Designing a minibinder against an AlpA family phage regulatory protein

The target was an AlpA family phage regulatory protein from a Burkholderiales bacterium.

Target sequence: MDALLRTPEVLTWYPKGKSAFYVDVRDGLFPAPVRLGLRSVAWPASEVEAIVQARIRGATDAEIRDLVRELHAKRLTAGLEREAA

Starting minibinder: GLSKKQLDELTMELYDALLVLRMRYGERSKEAAKAAFDAVPEIDLNELPPSEINAALDAAKEKLAGKSAETRRILNEMIDELKSIAREFVRANQ

Backbone model:
Amino acid sequence: MDALLRTPEVLTWYPKGKSAFYVDVRDGLFPAPVRLGLRSVAWPASEVEAIVQARIRGATDAEIRDLVRELHAKRLTAGLEREAA
Amino acid sequence: GLSKKQLDELTMELYDALLVLRMRYGERSKEAAKAAFDAVPEIDLNELPPSEINAALDAAKEKLAGKSAETRRILNEMIDELKSIAREFVRANQ
């Protein structure tokens, strides 16, 4: 089961300064958030893990941008797959 | 003033608001919204005293001189909302 992480929680796993993190999201090097409300955002924990692991593997910026696009595409079917009971 | 913890919270709220505003304005014009939001990170909110945030946001308006009217309008609306968030935060925490 996936969880939604607020910005402080994301920065525990992705230890960048706030402005550098915002720039990564802006530049497609980190996934765009999911809106929770008028001023609230969060990120799926599985997506944060995928980016962290890509950085650990030494992925290039181009590879990270490709991964971000893949993660966004997967959101379109989130929760629509049935699991065996 | 605000404590260091409160200042960190405000900064995070402002960055969260920037992300929401980018999504919202991108529905109107992706090109203009991208141009406006590309200019905002030149203001490093982590490096400014909170008392200077309003002045820094106003200075960002000057960096967009020569941009389209739609880009300037989007930036002005965004800056006004960020200022409103900062005022509300200060009042709520005093």

All structures and binding effects described here were computed, and none were measured.

The S84K mutant left predicted binding unchanged. Position 84 lay in the binder's fourth helix, where neither serine nor the longer, positively charged lysine made lasting contact with the target. The starting design remained the parent sequence, the best so far and the basis for the next mutant.

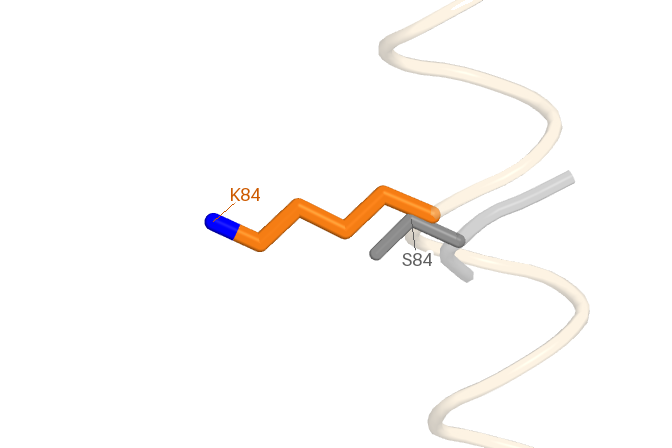
S84K, with no target residue near enough to show; close-ups have the old side chain in gray, the new one in orange and target residues in blue. Each close-up shows one of several predicted models, with close polar atoms joined by dashes; the text goes by what most predictions agree on, which may be fewer bonds.

D8T, in the first helix, ranked about level with the parent sequence. Aspartate had formed a salt bridge with target K18, whereas the neutral threonine only grazed that lysine. The charge pair seemed dispensable here, but removing it offered no advantage, and D8 stayed.

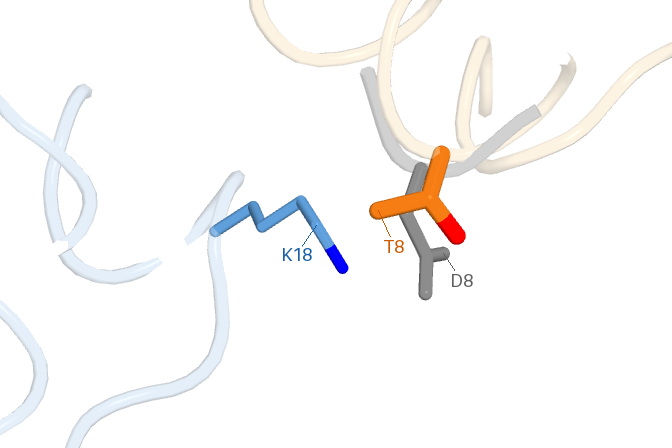
D8T beside target K18.

Combining L18F in the first helix with P41I in the second made no real difference to predicted binding. Binder L18 had rested against target Y22, a contact phenylalanine did not keep. Isoleucine reached target Y22 and R26, where proline had only brushed R26. Elsewhere, the first helix gained packing on target L38 and lost some on T7, K18 and V25. The gains and losses may have cancelled, and neither replacement was kept.

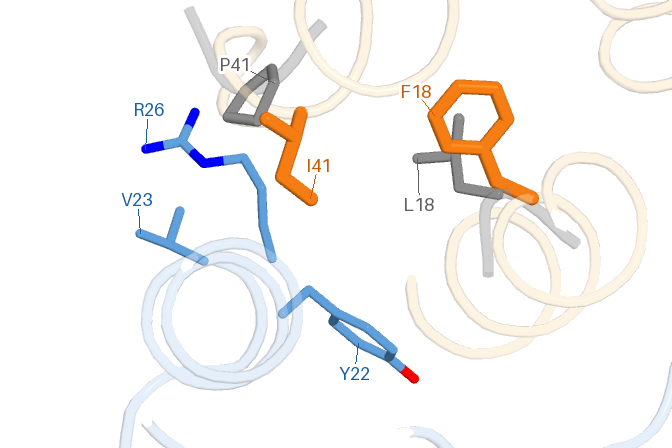
L18F and P41I with target Y22, V23 and R26.

With N46K, predicted binding was again unchanged. The asparagine, in the second helix, had leaned on target K18, while the new lysine, bearing the same charge as K18, found no stable partner. The lost contact apparently mattered little, and the replacement was set aside.

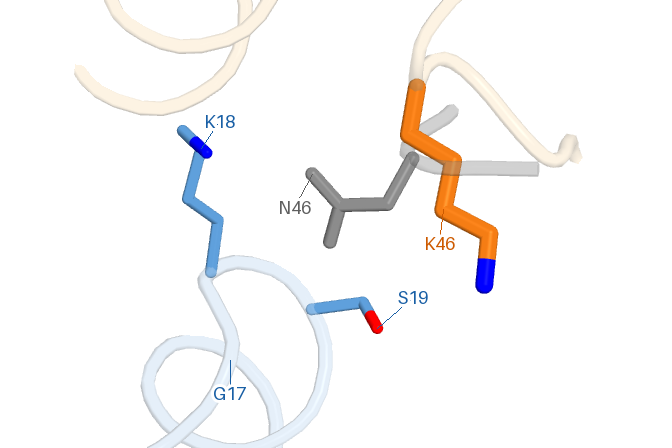
N46K near target G17, K18 and S19.

T11I was neither a better nor a poorer predicted binder. Threonine and isoleucine both packed against target K18 from the first helix, so the extra hydrophobic bulk brought no new partner. T11 was retained.

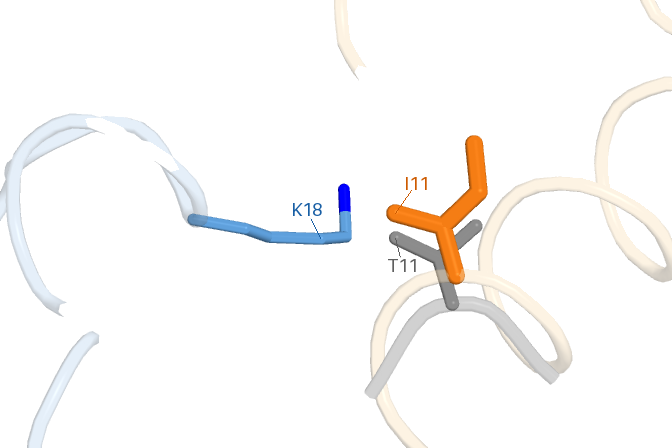
T11I next to target K18.

The R22I mutant ranked about the same as the parent sequence. Binder R22, in the first helix, had lain against target R26 and hydrogen-bonded to its backbone. Isoleucine, shorter and with no side-chain donor, did neither. Binder R24 picked up a contact with target R35, while binder L19 lost one with target V25. The backbone hydrogen bond did not appear essential, though the arginine stayed.

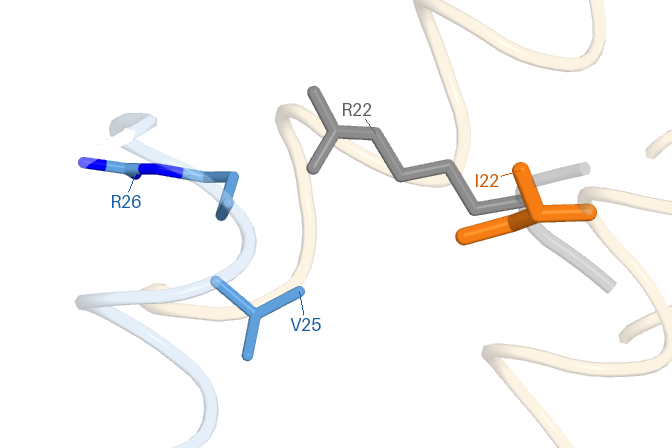
R22I with target V25 and R26.

L45Q was predicted to bind more tightly. Neither leucine nor glutamine at this second-helix position held a contact with the target, but two interactions appeared elsewhere: binder T11 hydrogen-bonded to target K18, and binder D44 formed a salt bridge with it. The benefit may therefore have been indirect, with the polar residue favoring an arrangement that better surrounded the lysine's charged tip. This mutant became the parent sequence.

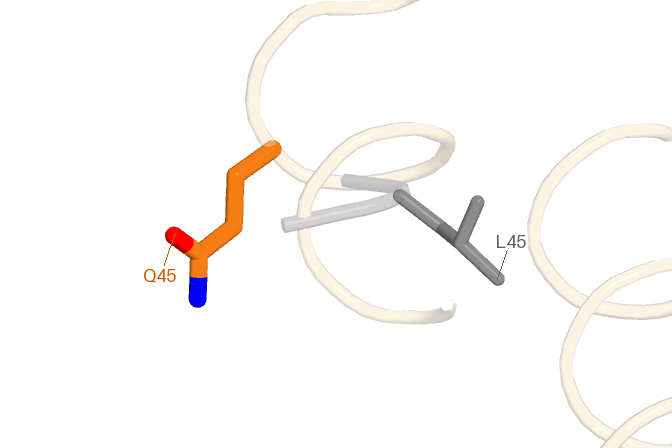
L45Q, with the old binder superimposed on the new pose and no target residue close enough to draw.

Predicted binding was reduced when M23Y and E88D were introduced together. The flexible methionine in the first helix had lightly touched target P33, R35 and V41, and the stiffer tyrosine lost those contacts. In the fourth helix, aspartate preserved glutamate's salt bridge with target R39 despite its shorter reach. The contacts pointed toward M23Y as the cause, but the replacements were not tested separately, and both were dropped.

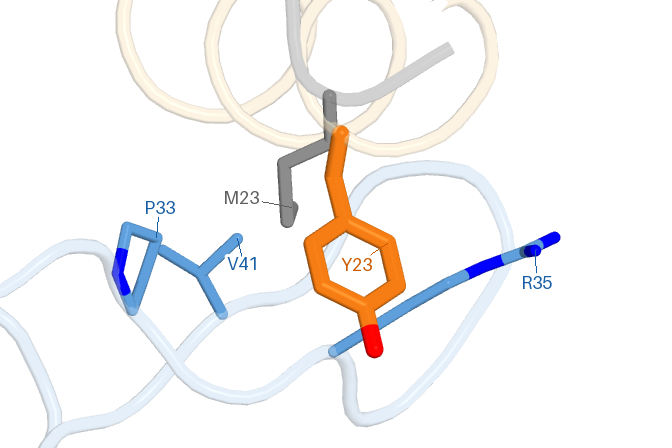
M23Y near target P33, R35 and V41.

P41Y ranked far higher than the parent sequence. Proline had scarcely reached target S19, whereas tyrosine packed against both S19 and V23 on the target's helix. Binder Y15 gave up contacts with target K18 and S19, but binder D8, M12 and V20 gained packing on target K18, Y22 and L38, respectively. The broad ring probably covered a surface that proline left open. Isoleucine here, tried alongside L18F, had touched a different patch without an overall gain, suggesting that placement mattered as well as hydrophobicity. P41Y joined L45Q in the parent sequence.

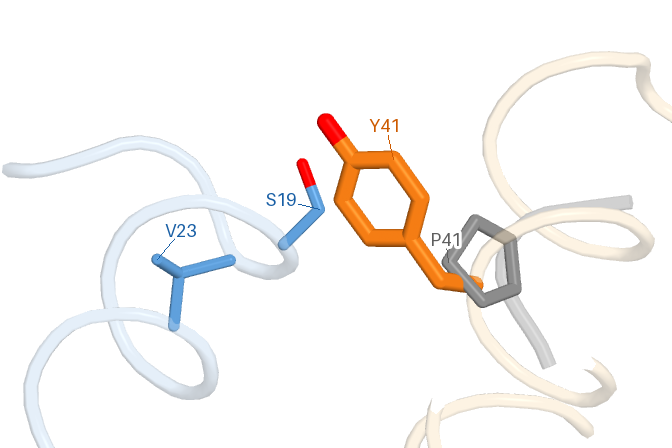
P41Y with target S19 and V23, the old binder overlaid on the new pose.

The double mutant T11V and V20R was a much poorer predicted binder. Valine at position 11 still touched target K18 but lacked the hydroxyl that had hydrogen-bonded to it. Binder V20 had packed on target R35, L38 and R39; arginine lost R35, although it added hydrogen bonds to the backbone of L38 and R39. Binder E81 and I85 both lost their hold on target R39, and binder M12 lost target Y22.

A new positive charge beside that arginine-rich loop may have disturbed it, but the missing hydroxyl could also have mattered, since the harmless T11I had been tried before that hydrogen bond formed. Neither replacement was carried forward.

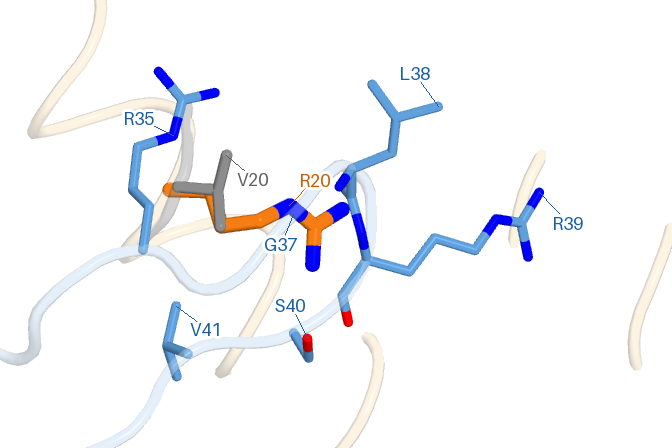
V20R against the target loop containing R35, L38, R39 and V41.

K34F left predicted binding about where it was. The second-helix lysine had no persistent target contact, and phenylalanine packed on target R26, a reasonable pairing because arginine's flat charged group can lie against an aromatic ring. Binder V20 meanwhile lost touch with target L38. With no net gain, the parent sequence was left as it stood.

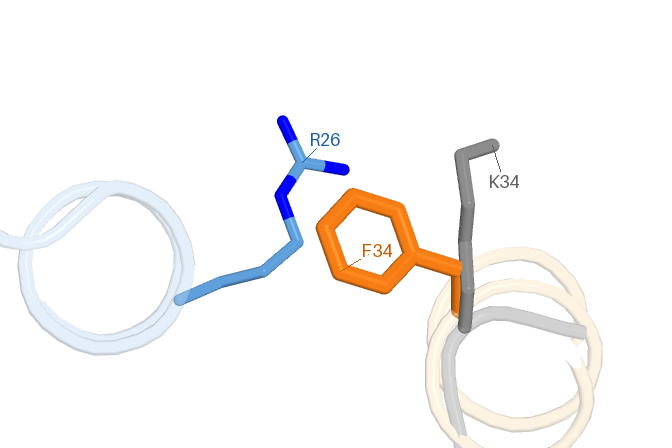
K34F beside target R26.

V20I also ranked level with the parent sequence. Isoleucine kept valine's contacts with target R35 and R39 and traded L38 for target V41. Binder D16 lost its hydrogen bond to target T7, and binder M23 its packing on R35. The site seemed to tolerate one more carbon without rewarding it, so valine remained.

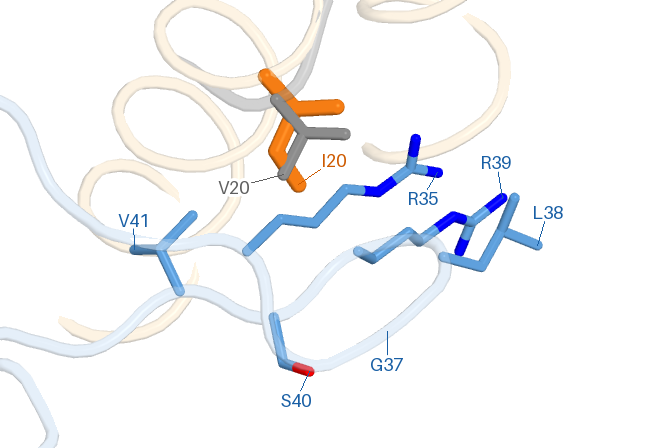
V20I facing the target loop from R35 to V41.

For D8E, predicted binding did not shift. Glutamate packed on target K18 and formed a salt bridge with it just as aspartate had, plausibly because the flexible lysine could meet an acid of either length. The replacement was not adopted.

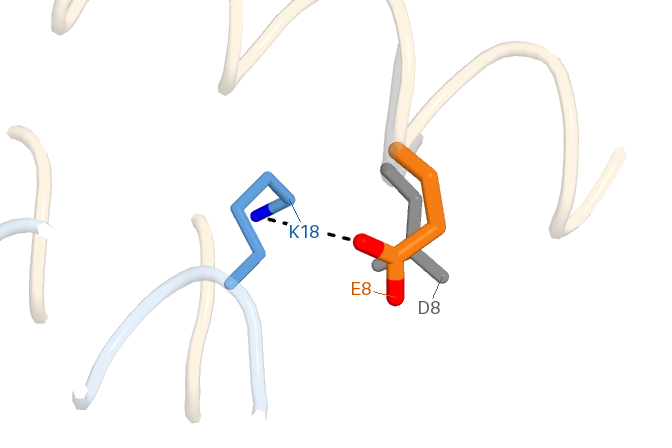
D8E and target K18.

Q45F was predicted to bind far more weakly. In the current parent sequence, Q45 hydrogen-bonded to target S19, which phenylalanine could not do, and the ring found no other lasting contact. Binder T11 lost its hydrogen bond to target K18, keeping only packing, and binder F37 came away from target Y22 and V23. New contacts between binder Y41 and target Y22 evidently did not compensate. Both leucine and phenylalanine had now fared worse than glutamine, suggesting that this position suited a polar side chain. Q45 stayed.

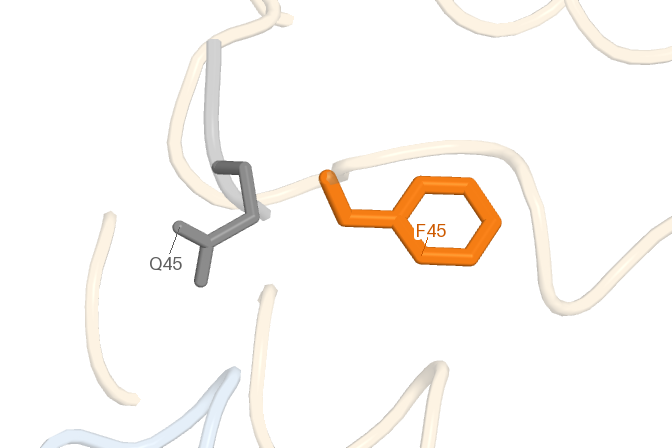
Q45F, with the old binder aligned to the new pose and no target residue within drawing range.

L19F together with V20Y ranked lower. Binder L19 had nestled among target Y22, V25, P33 and W43, and phenylalanine kept the first three but exchanged W43 for R26. Tyrosine at position 20 touched the same target residues as valine: R35, L38 and R39. Two large rings side by side may have fitted less well than the compact originals, though the contacts did not establish which was responsible. Both were discarded.

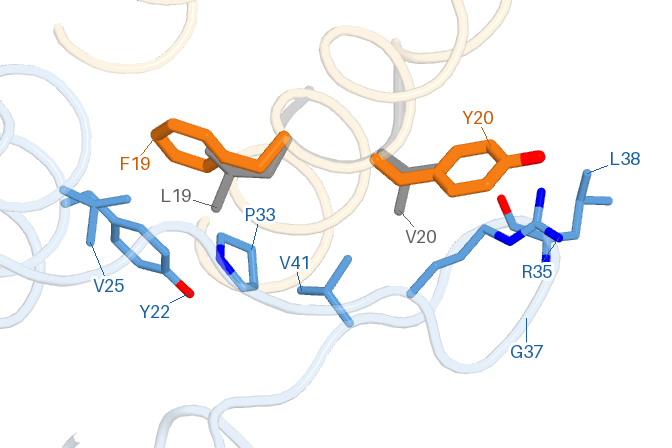
L19F and V20Y among target Y22, V25, P33, R35, L38 and V41.

Predicted binding was improved by A33F combined with K34F. Neither original residue had a regular target contact, whereas both phenylalanines packed on target R26 from the second helix. Binder R22 also regained its hydrogen bond to the R26 backbone, while binder D16 lost its bond to target T7 and binder V20 lost target L38. K34F alone had made no difference to the same parent sequence, so adding F33 tipped the balance, perhaps by enclosing the arginine more fully. Whether F33 needed F34 was not tested. Both were kept.

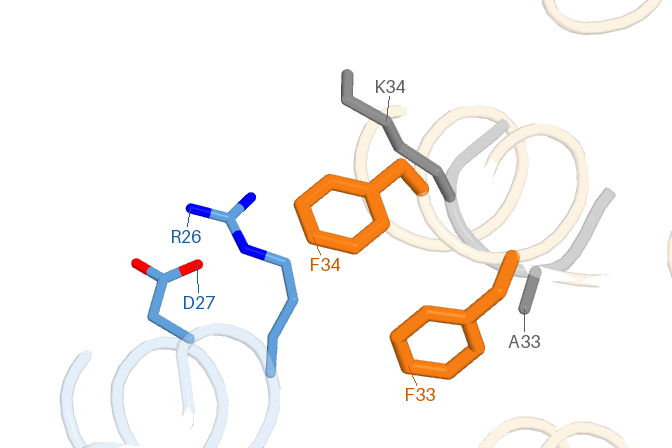
A33F and K34F with target R26 and D27.

That mutant was the best design overall. Carrying A33F, K34F, P41Y and L45Q, all in the second helix, it ranked far above the starting design and had a confidently predicted interface.

Final minibinder: GLSKKQLDELTMELYDALLVLRMRYGERSKEAFFAAFDAVYEIDQNELPPSEINAALDAAKEKLAGKSAETRRILNEMIDELKSIAREFVRANQ

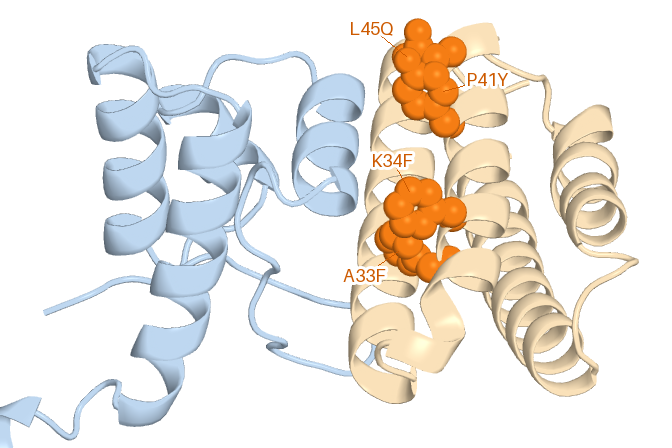
The final complex, with the target in pale blue, the binder in pale orange and the side chains that differ from the start as orange spheres.

For this target, the predictions favored aromatic coverage of the helix running from K18 to R26. Binder Y41, over target S19 and V23, gave the largest gain from a single replacement. Binder F37 lay across target Y22, V23 and R26, and F33 and F34 packed on R26, which was also held by a salt bridge from binder D38. Near target K18 and S19, polar groups were preferred: glutamine at binder position 45, with the T11 hydroxyl and the D44 acid meeting the lysine. Position 8 was more forgiving.

Along the binder's first helix, the predictions favored keeping M12 and Y15 against target Y22, leucine at 19 in the hydrophobic patch of target Y22, V25, P33 and W43, valine or isoleucine at 20, and methionine at 23. In the fourth helix, E81, I85 and E88 held target R39 with two acids and a hydrophobic contact. The clearest thing to avoid was a hydrophobic residue at 45, particularly phenylalanine. The predictions also disfavored L19F with V20Y, M23Y with E88D, and especially T11V with V20R, although each was judged only as a pair.